User: The target is PurS, a subunit of phosphoribosylformylglycinamidine synthase from Lactobacillaceae: MATVKVLVNFKKSIIDVQGQEVEKIADGMGFKSIEAIRIGKYFEIDISDNTDNEEEIISELSEKLLINPNLEEFTILEER
The starting binder is an antibody Fv: VH: QVQLVESGGGVVQPGRSLRLSCAASGFTVKKYKMHWVRQAPGKGLEWVAVIRHKRGKKYYADSVKGRFTISRDNSKNTLYLQMNSLRAEDTAVYYCARVNFPSGSHGTYEVIWGQGTMVTVSS VL: DIQMTQSPSTLSASVGDRVTITCRASQSVGSLLAWYQQKPGKAPKLLIYKASTLQSGVPLRFSGSGSGTEFTLTISSLQPDDFATYYCQQLASGYTFGQGTKVEIK

The two are predicted to dock like this:
């Protein structure tokens, strides 16, 4: 069993509303030096060792299910 | 500069064995999926085998399973194809290829090919 | 292995023609399909990956479409440089190629 890690973020052109709400709360708590907070999603995906197409399959899954391709982008994280 | 150079092709009789080499320069073979692809004279492309990066798991087309073995020697930065029990239908130009599939929204798909080496299996 | 069937096997066309090549998979490959161009004596050249994504440096007259089991490569206005053999390749399970489509001058 292999574990693949995928990070999902909003594209730079898209407003991260949840991140902005966290910024407002942090400012209200006294964290005055924080310029911006952005929130993403993180997936850990276990895939069978029997497949020879891991990168292709995870990319397909990410594009079709894990992101909204109009708003988000993904990165498959390297372990080392 | 990235380069792949195949060698070891030749004329052999059916049932014999041959080992192809693919010497890589400009990159580390262990870091990429490496493939063998063949093309019979006047015919189409046929995928033969892949060795995955890192752990080096190996996969084969049905037409060569049990007869061919893909391998690499990381100290020599070289990919190999051991071909046993050769048949007339194995006659082809054999290419090695480095494949980089995009690892995210911004990655690019790259395929680097060698020049090929000819294997002729005939009696 | 997933089998890939291209049609037609050979296509005769004139410069300026719209050319369509079809590739059918024996089972679903999602969007994991690439198109290659090959000229005699040369290594294949990647044109399209993920069914419809144009590779950098490939002319805009090339386009790809399809998902699942049926895919199409289209050349909107055939040019002299486009007379070649074209291959699809699935990347969902193994890396099998179609048998090729030769595009010849009429």
Where does it sit?

Expert: On an acidic surface spanning loop D49 to N53, helix E54 to K64 and strand E73 to I76. Binder residues carry HC (heavy chain) or LC (light chain), numbered sequentially along each chain; unlabelled residues are the target's. All structures and effects here are computational: a prediction, not an assay, decides each outcome. Each mutant is compared with the reference, the best design so far.

User: With HC H to D at position 106 and LC G to L at 30, is the binder predicted to become less sticky?

Expert: No, about equally sticky. HC H106, in CDR-H3, hydrogen-bonds to and rests against E73, whereas aspartate puts like charges together. LC L30 packs against E60, which glycine only grazes. These effects may cancel, and the starting design remains the reference.

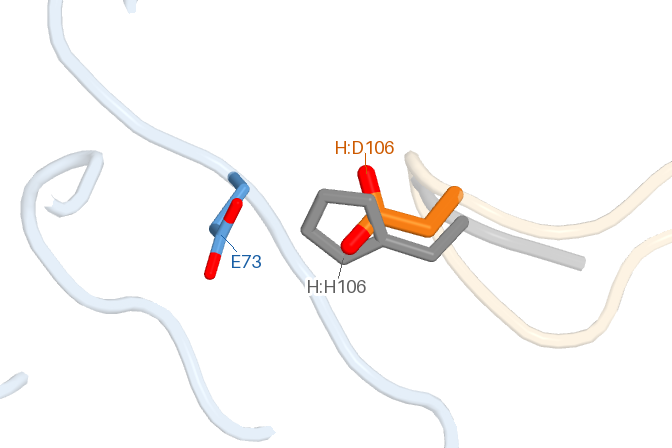
HC H to D at 106 beside E73, with the old side chain gray, the new one orange and target residues blue. Each close-up shows one of several predicted models, with close polar atoms joined by dashes; the discussion ignores those that don't recur across predictions.

User: Suppose HC S to W at 105, LC L to Q at 91 and LC G to A at 94 are present. Is a poorer binder expected?

Expert: Yes, a poorer one, with no reliable pose. In the reference, HC S105 pairs backbones with F74, while in CDR-L3 the LC L91 backbone bonds to N53 and LC G94 to D52 and N53. Larger side chains may crowd these close approaches.

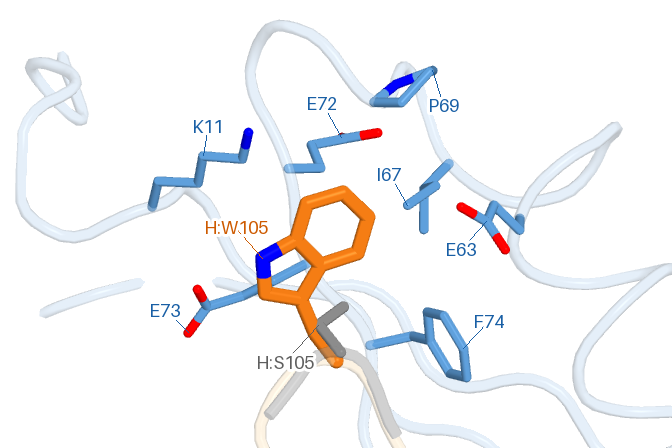
HC S to W at 105, near E63, E73 and F74.

User: Should HC F to K at 101 with LC L to F at 32 count as a predicted gain of binding?

Expert: No, it loses a great deal, and its placement is uncertain. Both original residues lie against the helix, HC F101 on E55, E56 and S59, and LC L32 on E56 and E60. Shape may matter more here than adding positive charge.

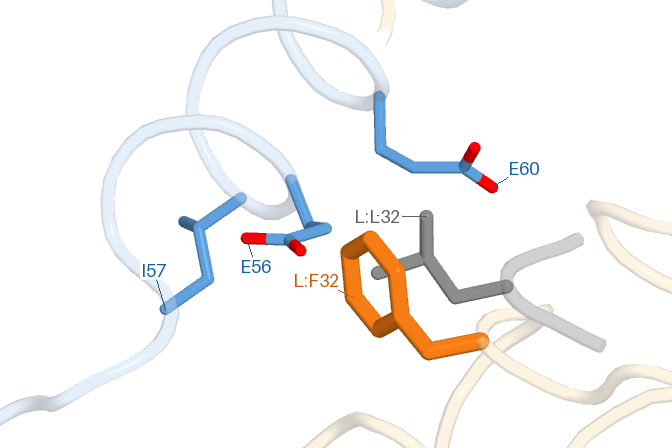
LC L to F at 32, with E56, I57 and E60.

User: Do HC F to Y at 101, HC G to M at 104 and LC K to Y at 50 lower the predicted stickiness?

Expert: Yes, sharply, leaving no dependable pose. Tyrosine cannot keep the LC K50 salt bridge to E63, methionine adds bulk where HC G104 skims F74 to I76, and HC 101 gains a hydroxyl at its helix contact. Any could be responsible.

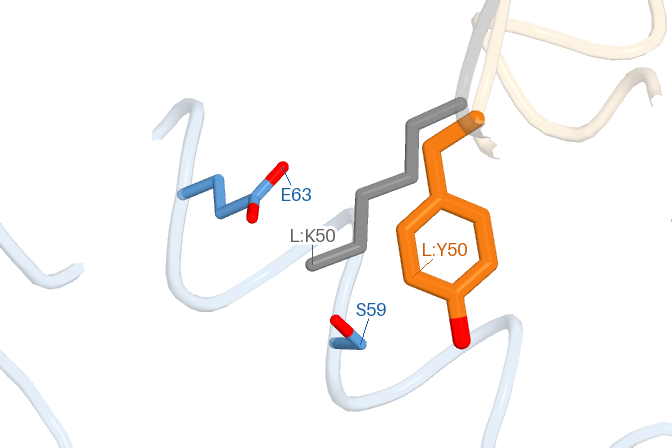
LC K to Y at 50, laid onto the earlier design's pose, with S59 and E63.

User: Suppose we have HC G to L at 104 and LC L to P at 91. Is the modelled binder poorer?

Expert: Yes, far poorer, and it cannot be placed with confidence. Leucine may not fit beside the strand, while proline could distort the LC 91 backbone that bonds to N53 and alter its packing on E56.

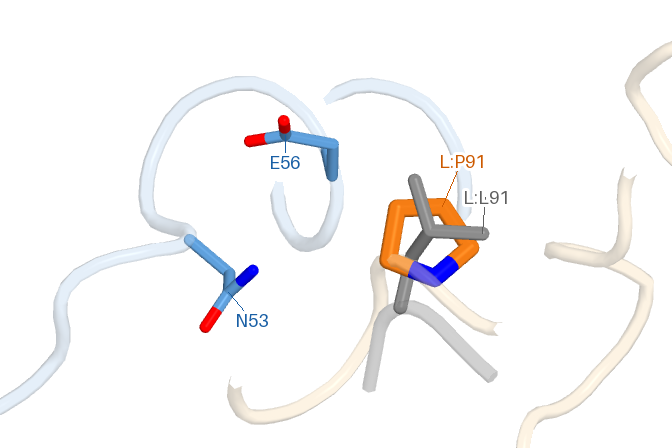
LC L to P at 91, with N53 and E56.

User: Is HC V to S at 99 with LC A to W at 92 expected to gain binding?

Expert: Yes, it gains and becomes the reference. LC A92 hardly reaches N53 and I57, but tryptophan packs on I57, as LC L32 now does too. Covering this hydrophobic spot plausibly helps. Neither residue at HC 99 holds a steady contact, though an indirect contribution is possible.

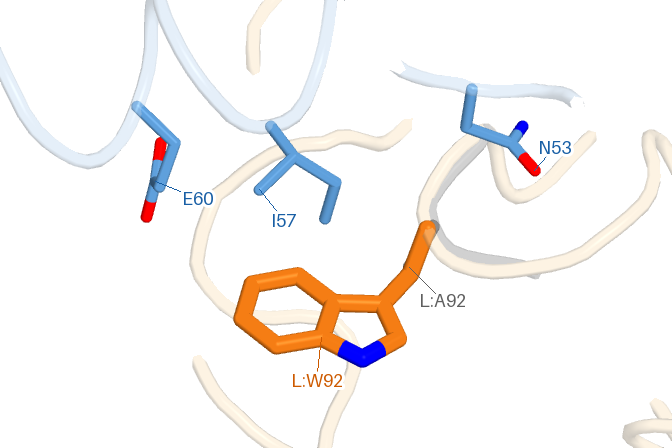
LC A to W at 92, with N53, I57 and E60.

User: With HC K to E at 57, HC G to A at 104 and LC K to H at 50, does predicted stickiness fall?

Expert: Yes, steeply, and no clear pose emerges. HC K57 bonds to the D49 backbone and LC K50 pairs with E63. Losing both positive charges and adding a negative one probably suits this acidic surface badly. Even alanine may crowd HC 104.

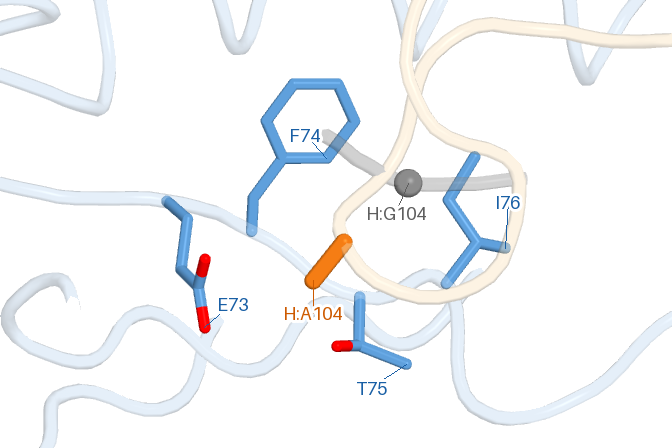
HC G to A at 104, beside E73 to I76.

User: Suppose the edits are HC S to Y at 103, HC H to D at 106 and LC W to Y at 92. Is a poorer binder predicted?

Expert: Yes, a much poorer one, without a trustworthy pose. The reference uses these positions for backbone pairing with I76, a bond to E73 and packing on I57, respectively. The aspartate is tolerated in the first mutant, so suspicion leans toward the tyrosines or the combination.

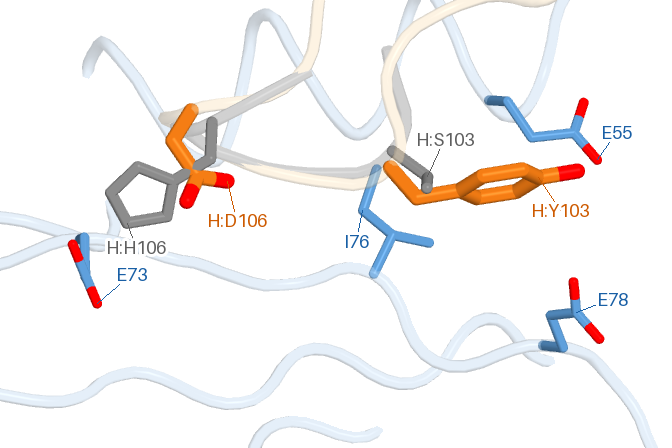
HC S to Y at 103 and H to D at 106, with E55, E73, I76 and E78.

User: Should HC K to N at 33 with LC L to N at 32 be considered a computed gain?

Expert: No, it loses heavily, and the pose is unresolved. HC K33, in CDR-H1, forms salt bridges with E55 and E56, while LC L32 covers E56, I57 and E60. Asparagine offers neither the charge nor the nonpolar surface.

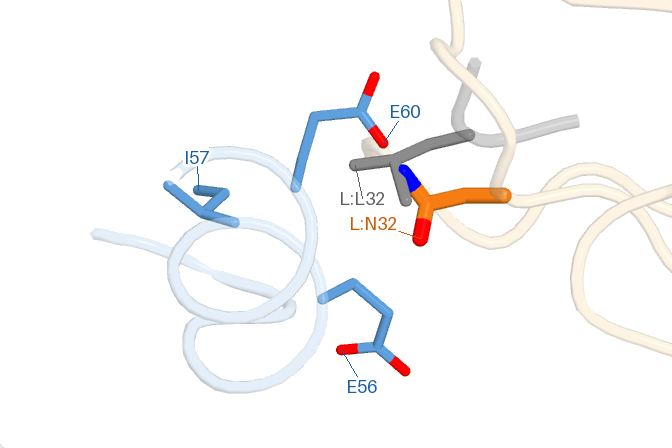
LC L to N at 32, with E56, I57 and E60.

User: Are HC R to S at 52 and LC S to V at 31 predicted to make it less sticky?

Expert: Yes, less sticky. HC R52, in CDR-H2, forms salt bridges with E54 and E55, where serine makes no lasting contact. LC V31 keeps the backbone bond to E60 but loses serine's side-chain bonds to E60 and K64. Both losses may count.

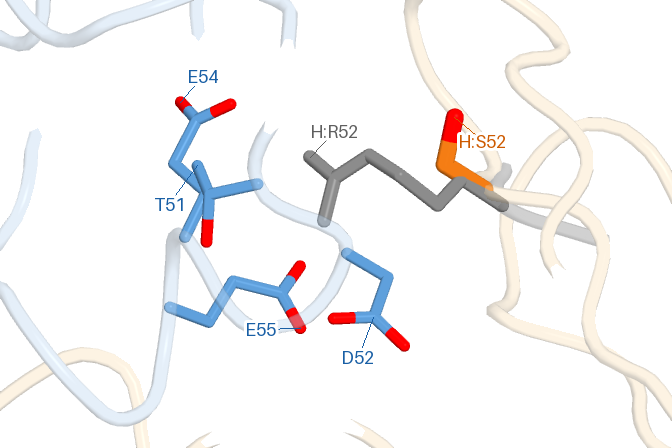
HC R to S at 52, with T51, D52, E54 and E55.

User: Suppose it carries HC F to E at 101 and LC L to D at 32. Is it modelled as poorer?

Expert: Yes, far poorer, with no settled pose. Two nonpolar residues that lie against E56 and its neighbours become acids, likely trading packing for repulsion.

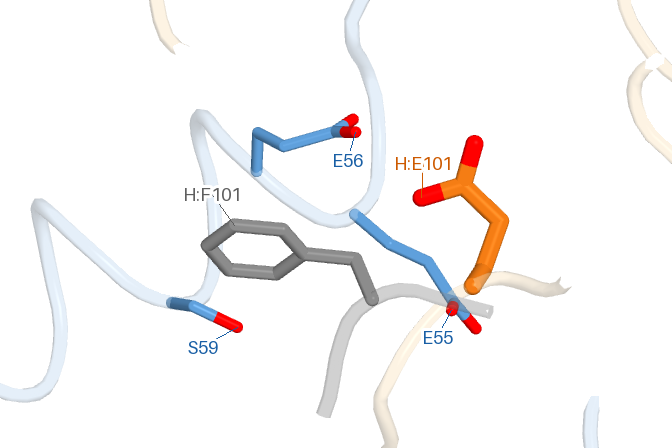
HC F to E at 101, with E55, E56 and S59.

User: Does HC Y to S at 59 with HC N to D at 100 give a predicted gain?

Expert: Yes, and this becomes the reference. Serine gives up tyrosine's contacts along D49 to D52 for a hydrogen bond to D52. HC D100 forms a salt bridge with R80, where asparagine has no steady partner, and HC V50 now packs on D52. The new charge pair may help, but neither edit is tested alone.

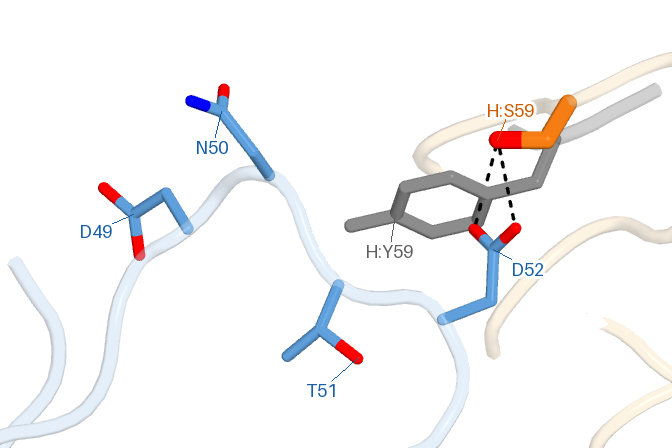
HC Y to S at 59, beside D49 to D52.

User: With HC H to R at 106 and LC W to F at 92, is it expected to be less sticky?

Expert: No, about equally sticky, so the reference stands. Arginine forms a salt bridge with E73 but approaches the positive K12. Phenylalanine only brushes I57, which tryptophan covers. Gains and losses may balance.

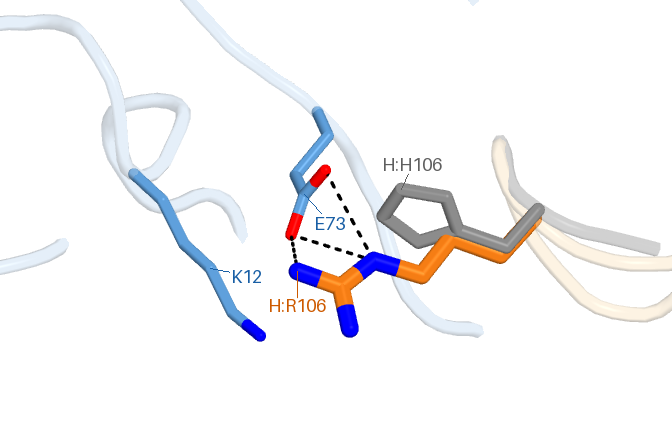
HC H to R at 106, with K12 and E73.

User: Suppose we take HC K to Q at 31, HC R to S at 52 and LC S to K at 31. Is the prediction poorer?

Expert: Yes, poorer. HC 31 loses its backbone bond to R80, HC 52 its contacts with D49, T51 and D52, and LC 31 its side-chain bonds to E60 and K64. HC R52 and LC S31 again change together, so their shares cannot be separated.

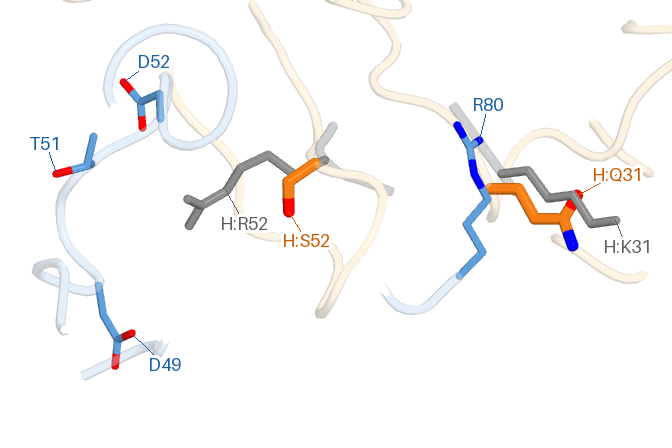
HC R to S at 52 and K to Q at 31, with D49, T51, D52 and R80.

User: Should HC S to P at 103, HC S to D at 105 and LC L to P at 32 count as a modelled gain?

Expert: No, it loses a lot. Backbone pairing with I76 and F74 survives, but HC D105 puts a negative charge near E73, and LC P32 keeps only E56, losing I57 and E60. Repulsion and thinner packing are plausible causes.

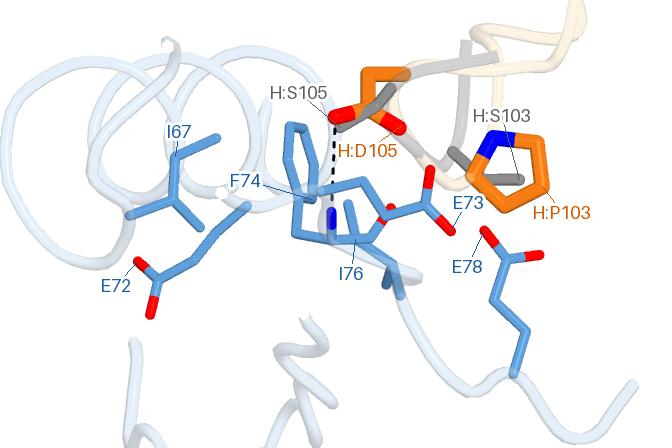
HC S to D at 105 and S to P at 103, with E73, F74 and I76.

User: Do HC S to Y at 59, HC S to H at 103 and LC Y to H at 95 reduce predicted stickiness?

Expert: No, it becomes stickier and is the new reference. The restored HC Y59 swaps serine's bond to D52 for packing along D49 to D52. HC H103 keeps the I76 backbone pairing and adds packing on E55 and I76. LC H95 gives up tyrosine's contacts with N53 and E56 for another bond to D52. The broader packing may explain the gain.

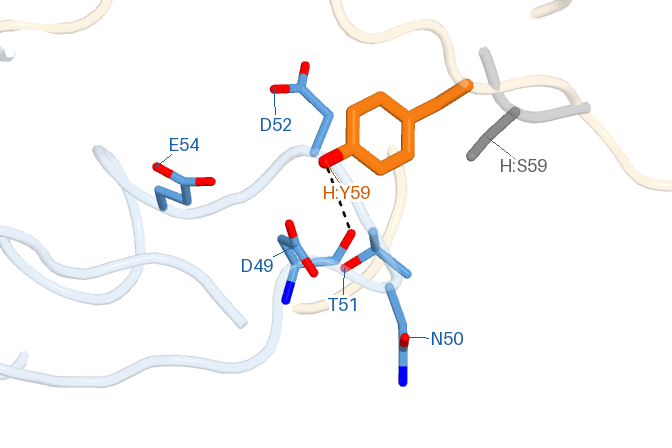
HC S to Y at 59, with D49 to D52 and E54.

User: Which design is best overall?

Expert: That last mutant, predicted with a confident interface to bind far better than the start. It carries HC S99, HC D100, HC H103, LC W92 and LC H95: VH: QVQLVESGGGVVQPGRSLRLSCAASGFTVKKYKMHWVRQAPGKGLEWVAVIRHKRGKKYYADSVKGRFTISRDNSKNTLYLQMNSLRAEDTAVYYCARSDFPHGSHGTYEVIWGQGTMVTVSS VL: DIQMTQSPSTLSASVGDRVTITCRASQSVGSLLAWYQQKPGKAPKLLIYKASTLQSGVPLRFSGSGSGTEFTLTISSLQPDDFATYYCQQLWSGHTFGQGTKVEIK

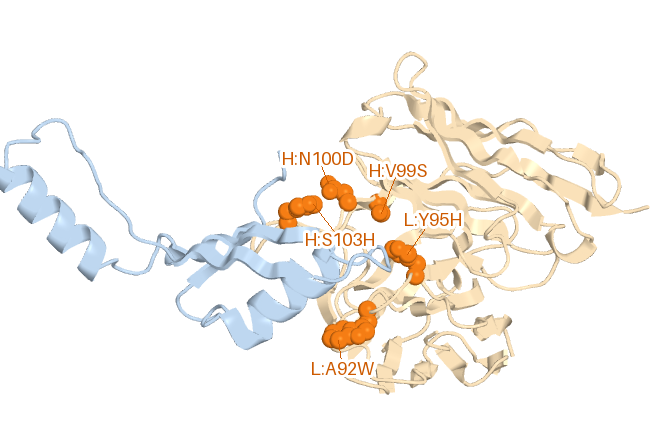
The whole final complex, target pale blue and binder pale orange, with side chains that differ from the start as orange spheres.

User: What does this target want from a binder?

Expert: The predictions favor positive side chains facing its acids: HC K33 and HC R52 at D52 and the nearby glutamates, HC K57 at D49 and LC K50 at E63. They favor nonpolar packing on the helix from HC F101, LC L32, LC L91 and LC W92, with LC S31 supplying hydrogen bonds. Along the strand, they favor backbone pairing through HC H103 and HC S105, with glycine between them. HC Y59 and LC H95 hold the loop around D52, though serine also serves at HC 59, and HC 106 tolerates varied charge.

They disfavor removing those positive charges, adding acids against the helix, enlarging HC G104, and replacing HC F101 or LC L32. Because every mutant combines edits, each single-position preference remains an inference.